Scientist: The target is a response regulatory domain-containing protein from Sphingobacteriales, possibly a single domain of it, and the binder is a nanobody.

Target sequence: MRNKVLVIEDEPIIGEMMCILLEMEGYKVVSLSDTAWARRKLEANDIALVMLDLNLGGENGQSMCSYIKQQPDFKDIPVILVSGSTDLEKIAADCGADDYLAKPFDLKDFVSKVNKWTGAGAAA

Starting nanobody: EVQLVESGGGLVQAGGSLGLSCSASGLTDSILSMGWYRQAPGKQREFVARIFGENITRYADTVKGRFTISRDNAKNTVYLQMNSLKPEDTAVYYCSSFEWDAPEYWGQGTLVTVSS

Predicted structure:
Amino acid sequence: MRNKVLVIEDEPIIGEMMCILLEMEGYKVVSLSDTAWARRKLEANDIALVMLDLNLGGENGQSMCSYIKQQPDFKDIPVILVSGSTDLEKIAADCGADDYLAKPFDLKDFVSKVNKWTGAGAAA
Amino acid sequence: EVQLVESGGGLVQAGGSLGLSCSASGLTDSILSMGWYRQAPGKQREFVARIFGENITRYADTVKGRFTISRDNAKNTVYLQMNSLKPEDTAVYYCSSFEWDAPEYWGQGTLVTVSS
Repeated sequence: MRNKVLVIEDEPIIGEMMCILLEMEGYKVVSLSDTAWARRKLEANDIALVMLDLNLGGENGQSMCSYIKQQPDFKDIPVILVSGSTDLEKIAADCGADDYLAKPFDLKDFVSKVNKWTGAGAAA
Repeated sequence: EVQLVESGGGLVQAGGSLGLSCSASGLTDSILSMGWYRQAPGKQREFVARIFGENITRYADTVKGRFTISRDNAKNTVYLQMNSLKPEDTAVYYCSSFEWDAPEYWGQGTLVTVSS
């Protein structure tokens, strides 16, 4: 069963929280603080889902989401955008993200979103 | 404005116990975590423990099994119970808090001295 989640989050405290929550649920986590290594991690790992922060300290997570959804090898990997932006739903639609999670979020909602897209949820 | 005030530091013999507390004011409902760091003389500040929400905790390997972090949300207070203290635990202990989309806040620190 595919159980690796790629987390791209530049805030160390939030990234640590996501890793802890995912590991408690039995996922393996590949963690990045920016997008520089994202393509290589996607190529080298069997990633089941990407948690992608929209604002990465001067990088735009929307571009990374669009890239993933344009690549034949990656486009079927679920991408969940995470942001405090008021336009998050529109941005997710524009870049082809599968779902979104607004900050601040309930920790149970985070887990529910991940489980939905990794194989516990309904078929797409 | 968030303000953090540590208390409970002092001198204790090796093998002893000490409880620290950190009272927070100015926090909003958007707090994600509170934590403890420490800095020994001539060393970099290092992570000790952190609590997310009500009960999700993480500890530095050097303190696991000896230290316990807890939080009283009604009083916006975080605690660090330190047991089986060693001279290596001597440091200024800093409280921290992190709110969503805000900078991390720090207290002024409380000195813990563990004598051999």

Numbering runs sequentially along each chain, not by an antibody scheme. What is the site like?

Colleague: It is a largely hydrophobic helical surface, including Ile13, Ile14, Met17 and Ile20, with acidic Glu16 among them. Beside it are loops carrying Glu11 and Lys103 to Phe105. The binder's CDR1 meets Met17, CDR2 lies along the helix, and CDR3 reaches from the helix to the loops. All structures and binding outcomes here are computed, not measured.

Scientist: What does S33R do in the binder's CDR1?

Colleague: It is expected to hurt badly, and the starting design stays. Ser33 only grazes the target's Ile13, and with arginine there is no reliable predicted pose. A long, charged side chain probably has trouble fitting against this hydrophobic surface.

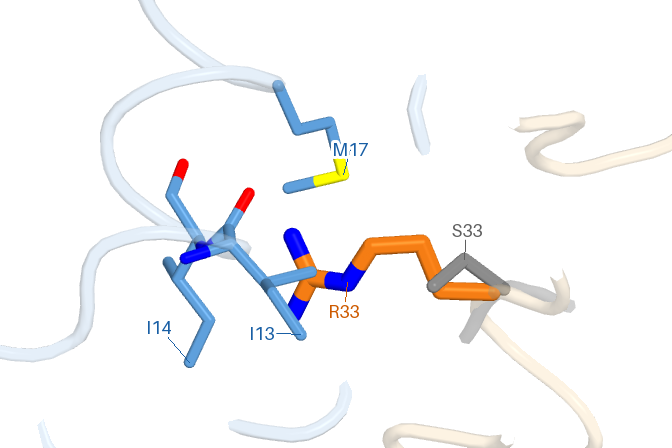
S33R laid onto the earlier design's pose near Ile13, Ile14 and Met17, with the old side chain gray, the new one orange and target residues blue. Throughout, dashed lines are the polar contacts of just the one model drawn; the text follows the consensus of the predictions, so the two can differ.

Scientist: And R58N, in CDR2?

Colleague: It ranks higher and becomes the current lead. Arg58 forms a salt bridge with the target's Glu16 and packs against Glu16 and Ile20. Asparagine keeps that packing and hydrogen bonds to Glu16 instead, while the binder's Arg50 gains contact with Glu16. A compact polar group may fit here better than a long charged one.

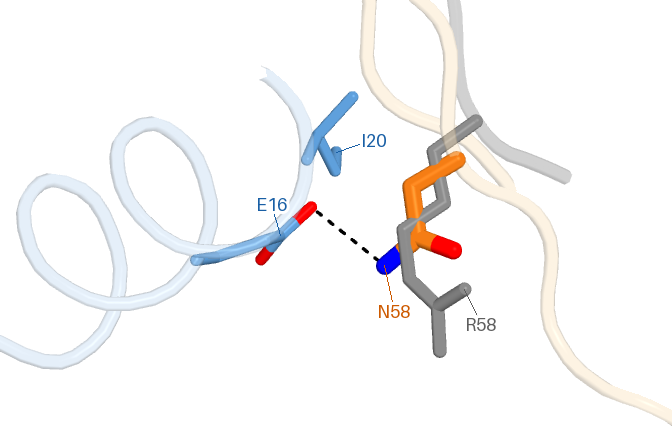
R58N with the target's Glu16 and Ile20.

Scientist: How does L32S fare in CDR1?

Colleague: Predicted binding is much weaker, so leucine stays. Leu32 rests against the target's Met17, and the serine variant has no dependable pose. Losing a hydrophobic partner for methionine is a plausible cause.

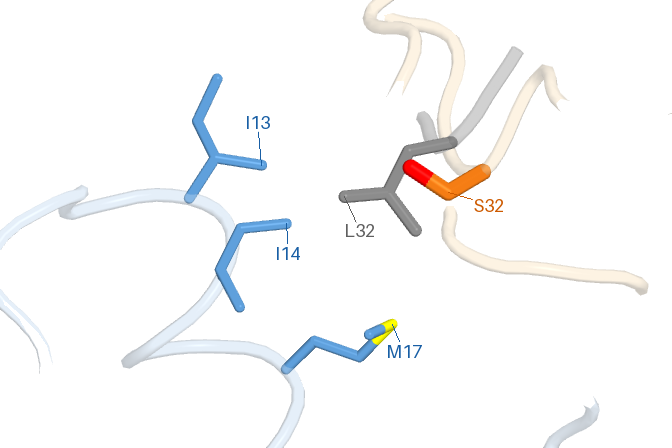
L32S with the target's Ile13, Ile14 and Met17.

Scientist: The next trial is G53F+F98M+A102G, spanning CDR2 and CDR3.

Colleague: It is predicted to stabilize the complex, and all three changes join the current lead. Gly53 has no lasting contact, whereas phenylalanine reaches the target's Met17, Phe105 and Asp106. Met98 keeps Phe98's contacts with Glu11 and Ile13 but gives up Ile14. Position 102 has no steady contact either way. Elsewhere, the binder's Ile56 gains Leu21 and its Trp100 loses Ile14. The added aromatic packing could matter, but no single change can take the credit.

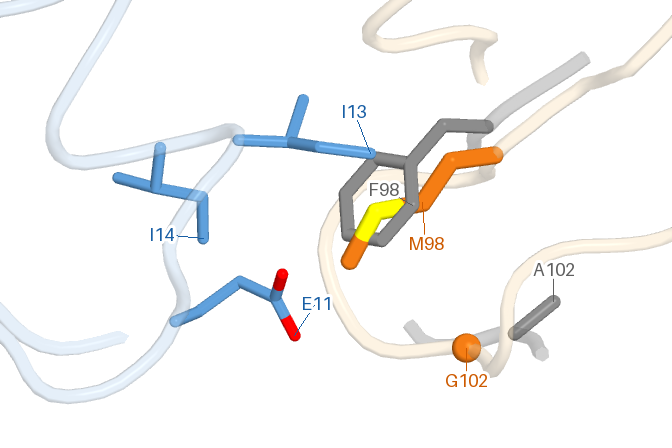
F98M and A102G with the target's Glu11, Ile13 and Ile14.

Scientist: What about I56L in CDR2?

Colleague: It ranks about the same, and isoleucine is kept. Both side chains lie against the target's Ile20 and Leu21, and leucine also reaches Met24. This hydrophobic patch seems to accept either shape, with no evident reward for the extra contact.

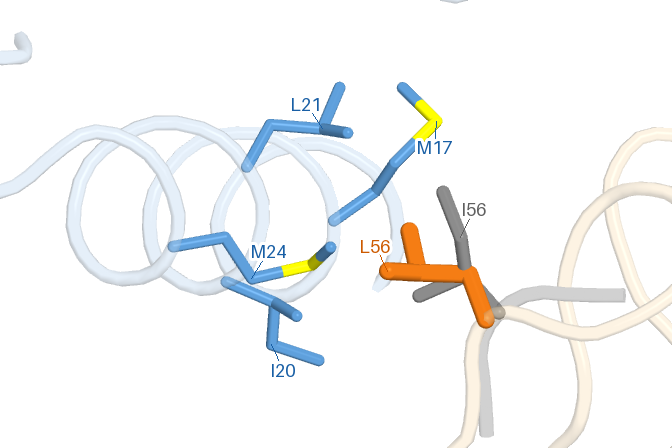
I56L with the target's Met17, Ile20, Leu21 and Met24.

Scientist: Suppose we make N58I.

Colleague: That is predicted to destabilize the complex severely, so Asn58 remains. Isoleucine still packs against the target's Glu16 and Ile20 but cannot make the hydrogen bond. The binder's Phe52 also loses Glu16, although Phe53 gains Leu21. A carboxylate deprived of its polar partner is the likely problem.

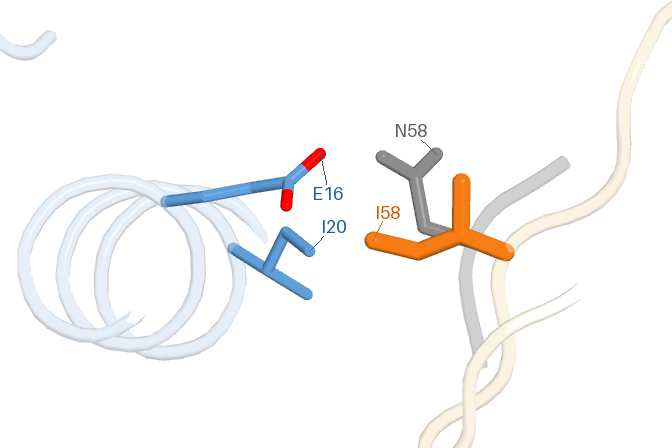
N58I with the target's Glu16 and Ile20.

Scientist: How does F53Y+N58E+M98F compare?

Colleague: It ranks far lower and is dropped. Tyr53 trades phenylalanine's packing for a hydrogen bond to the backbone of the target's Phe105. Glu58 keeps its packing but puts a negative charge beside Glu16 in place of a hydrogen bond. Phe98 regains Ile14, and the binder's Phe52 loses Glu16. Charge repulsion and lost packing are both suspects, and this trial cannot separate them.

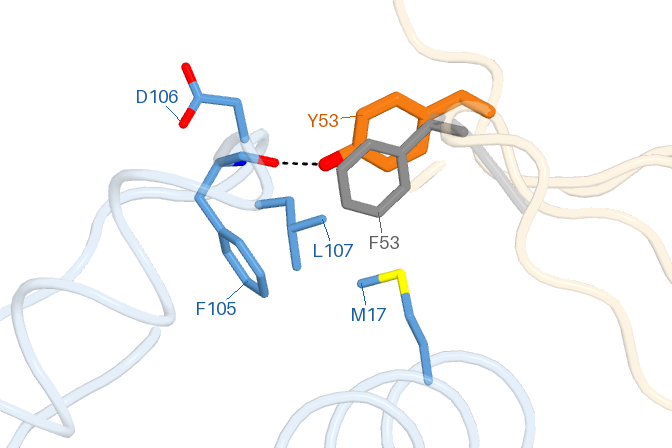
F53Y with the target's Met17, Phe105, Asp106 and Leu107.

Scientist: And I56L+N58R+M98S?

Colleague: Predicted binding is weaker, so the current lead stands. Leu56 again adds the target's Met24, and Arg58 restores the salt bridge to Glu16. Ser98 merely brushes Ile13, where methionine packs against both Glu11 and Ile13. The binder's Asp101 also comes close to the like-charged Glu9. Since I56L is neutral alone, the cost more likely involves the other two changes.

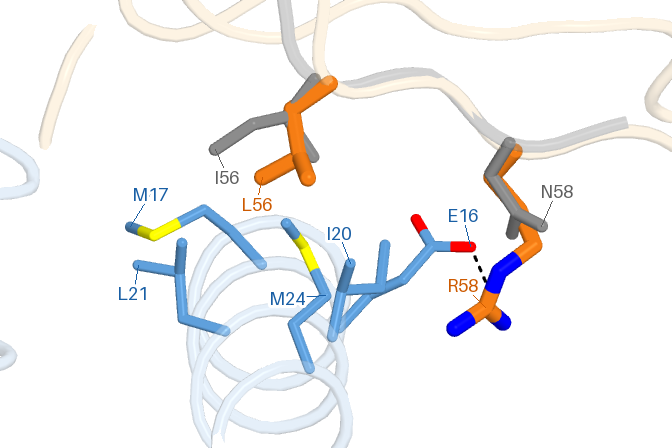
I56L and N58R with the target's Glu16, Met17, Ile20, Leu21 and Met24.

Scientist: What happens with E54P+N58S+M98R?

Colleague: The combination is expected to hurt and is not kept. In CDR2, Glu54 touches the target's Leu107 and hydrogen bonds to its backbone, while proline keeps only the touch. Ser58 still bonds to Glu16 but loses asparagine's packing. Arg98 swaps methionine's packing for a salt bridge to Glu11. The binder's Trp100 regains Ile14, and its Phe53 loses Met17. The new ion pair apparently cannot offset these losses, whose individual costs are unknown.

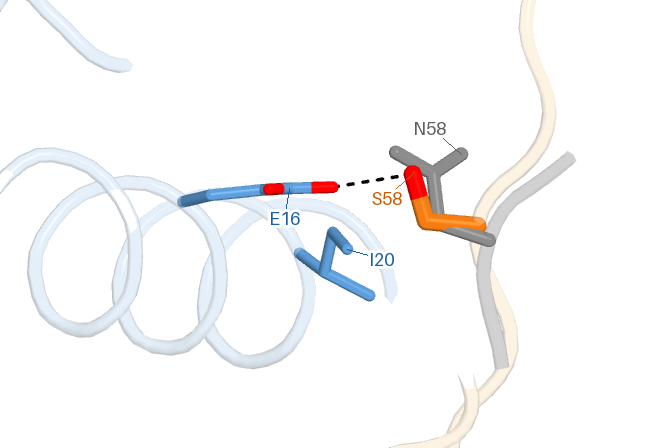
N58S with the target's Glu16 and Ile20.

Scientist: What does E54M do by itself?

Colleague: It ranks lower, and glutamate stays. Methionine packs against the target's Leu21 as well as Leu107, but the backbone hydrogen bond is gone. That suggests the bond is worth more than added hydrophobic contact.

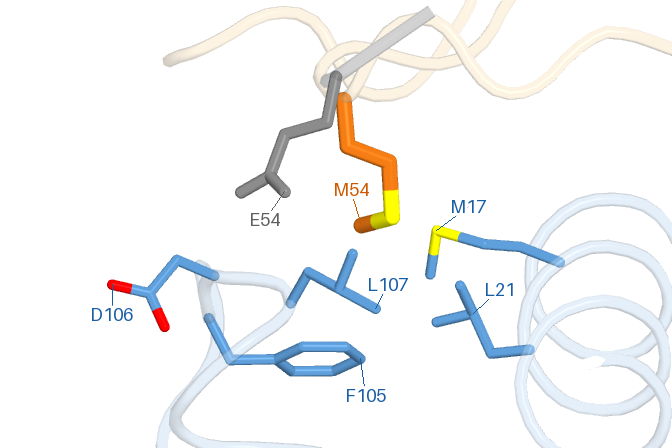
E54M with the target's Met17, Leu21, Phe105, Asp106 and Leu107.

Scientist: And E54S at the same position?

Colleague: Predicted binding is far weaker, and the change is rejected. No trustworthy pose emerges, so there are no new contacts to compare. Serine is polar, but may be too short to replace either glutamate's hydrogen bond or its packing against the target's Leu107.

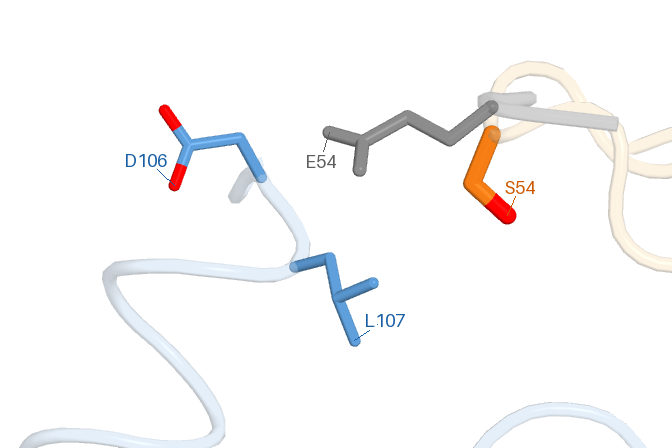
E54S laid onto the earlier design's pose near the target's Asp106 and Leu107.

Scientist: How about F52Y, also in CDR2?

Colleague: It is predicted to destabilize the complex, so phenylalanine stays. Phe52 lies against the target's Ile13, Glu16 and Met17. Tyrosine keeps Ile13 and Met17, and replaces the Glu16 packing with hydrogen bonds to Glu16 and the Ile13 backbone. The contacts do not readily explain the result, though burying a hydroxyl may cost more than those bonds repay.

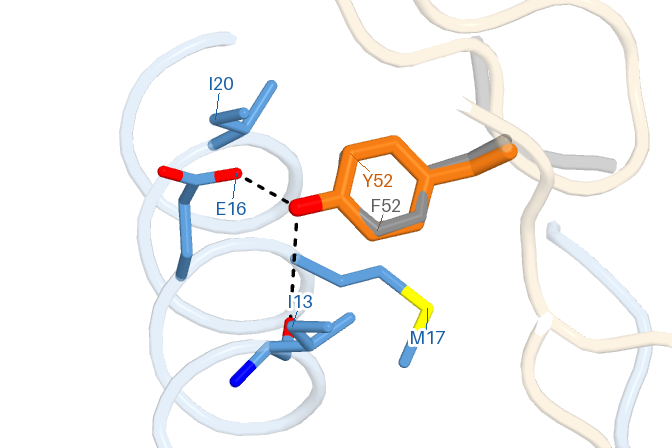
F52Y with the target's Ile13, Glu16, Met17 and Ile20.

Scientist: What is the prediction for E54V?

Colleague: It is expected to hurt, leaving the current lead in place. Valine loses both interactions with the target's Leu107 and touches Met17 instead. The binder's Phe53 loses Met17, while Trp100 regains Ile14. Again, glutamate's reach to the Leu107 backbone seems hard to replace.

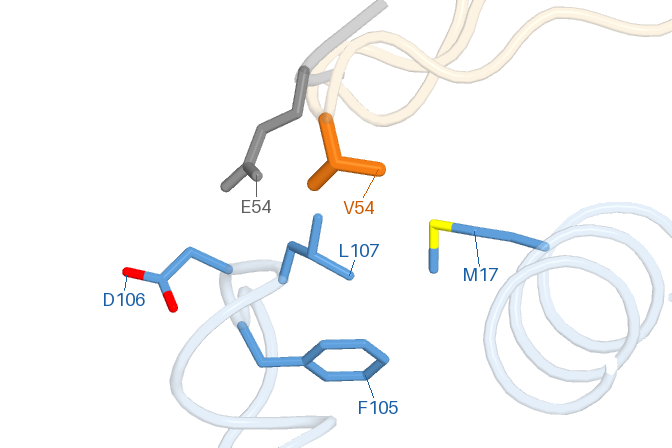
E54V with the target's Met17, Phe105, Asp106 and Leu107.

Scientist: What if N58R is made alone?

Colleague: It ranks lower, so asparagine is retained. Arginine makes its salt bridge to the target's Glu16 and keeps the packing on Glu16 and Ile20, but the binder's Phe52 loses Glu16. This agrees with the earlier swap in the opposite direction, and suggests that fit matters more here than opposite charge.

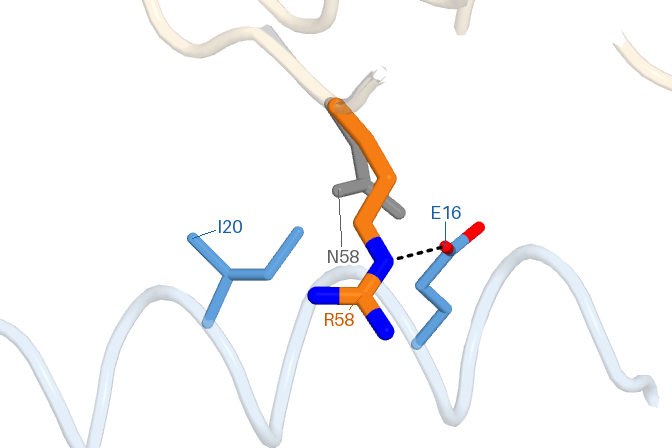
N58R with the target's Glu16 and Ile20.

Scientist: What does D29E do in CDR1?

Colleague: Predicted binding is stronger, and this becomes the current lead. Neither aspartate nor glutamate makes a lasting contact with the target, so direct contacts do not explain the gain. An effect on the loop's shape is possible, but that is a guess.

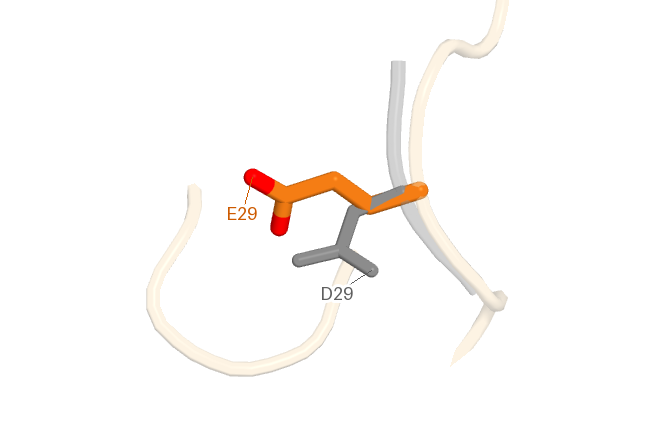
D29E, with no target residue close enough to be drawn.

Scientist: How does L32S fare on this background?

Colleague: It is again expected to hurt, though less sharply, and Leu32 stays. Leucine now nestles against the target's Ile13, Ile14 and Met17, whereas serine only skims Ile14. Both trials point to a need for hydrophobic bulk here.

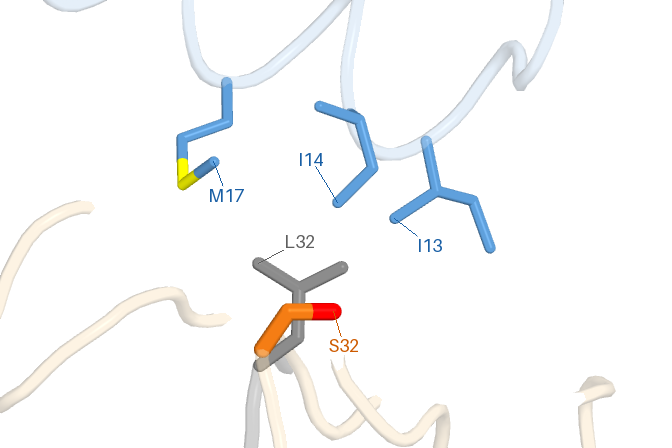
L32S with the target's Ile13, Ile14 and Met17.

Scientist: And F53M+I56V+D101R?

Colleague: It ranks lower and is set aside. Met53 keeps the target's Met17 but exchanges Asp106 for Leu107. Ile56 now sits against Leu21 and Met24, while the shorter valine meets Ile20 and Leu21. In CDR3, Asp101 has no steady contact, and arginine adds a hydrogen bond to the backbone of the target's Gly84. Poorer hydrophobic fit may outweigh that bond, but the changes are not isolated.

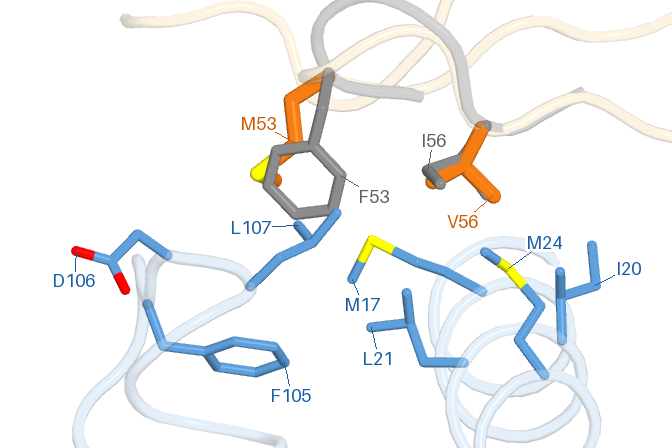
F53M and I56V with the target's Met17, Ile20, Leu21, Met24, Phe105, Asp106 and Leu107.

Scientist: Which design is best overall?

Colleague: The one carrying D29E+G53F+R58N+F98M+A102G. It ranks far higher than the start, and its interface is predicted with confidence.

Final nanobody: EVQLVESGGGLVQAGGSLGLSCSASGLTESILSMGWYRQAPGKQREFVARIFFENITNYADTVKGRFTISRDNAKNTVYLQMNSLKPEDTAVYYCSSMEWDGPEYWGQGTLVTVSS

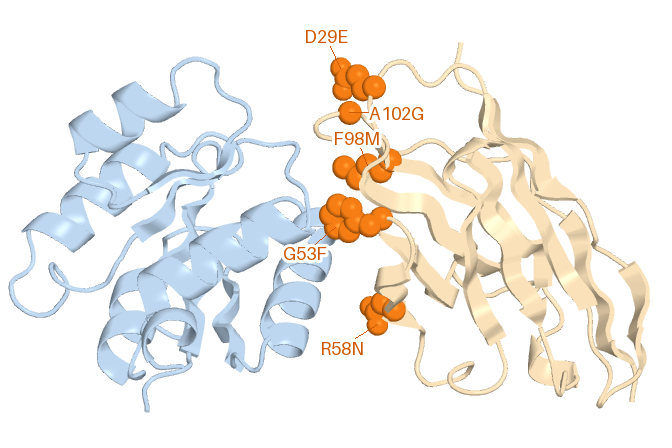
The whole final complex, with the target pale blue, the binder pale orange and side chains that differ from the start as orange spheres.

Scientist: So what does this target want from a binder?

Colleague: The predictions favor hydrophobic cover over the target's Ile13, Ile14 and Met17, supplied by the binder's Leu32 and Phe52. Phe53 and Trp100 link Met17 to the neighboring target loop, Met98 covers Glu11 and Ile13, and position 56 takes isoleucine or leucine near Leu21 and Met24. Phe53 and Met98 are supported only in combination, and Trp100 is never varied.

The polar preferences are specific. The target's Glu16 is best served by Asn58, which both bonds and packs, alongside a salt bridge from Arg50, another untested position. Glutamate is favored at 54, perhaps for reaching the Leu107 backbone, although that contact is not among the final design's steady ones. Glutamate is also favored at 29, for unclear reasons.

The predictions argue against serine at 32, arginine at 33, tyrosine at 52 and replacing Glu54. At 58, they disfavor isoleucine, arginine and probably a negative charge. An extra hydrogen bond or salt bridge is not expected to help reliably when it comes at the expense of packing.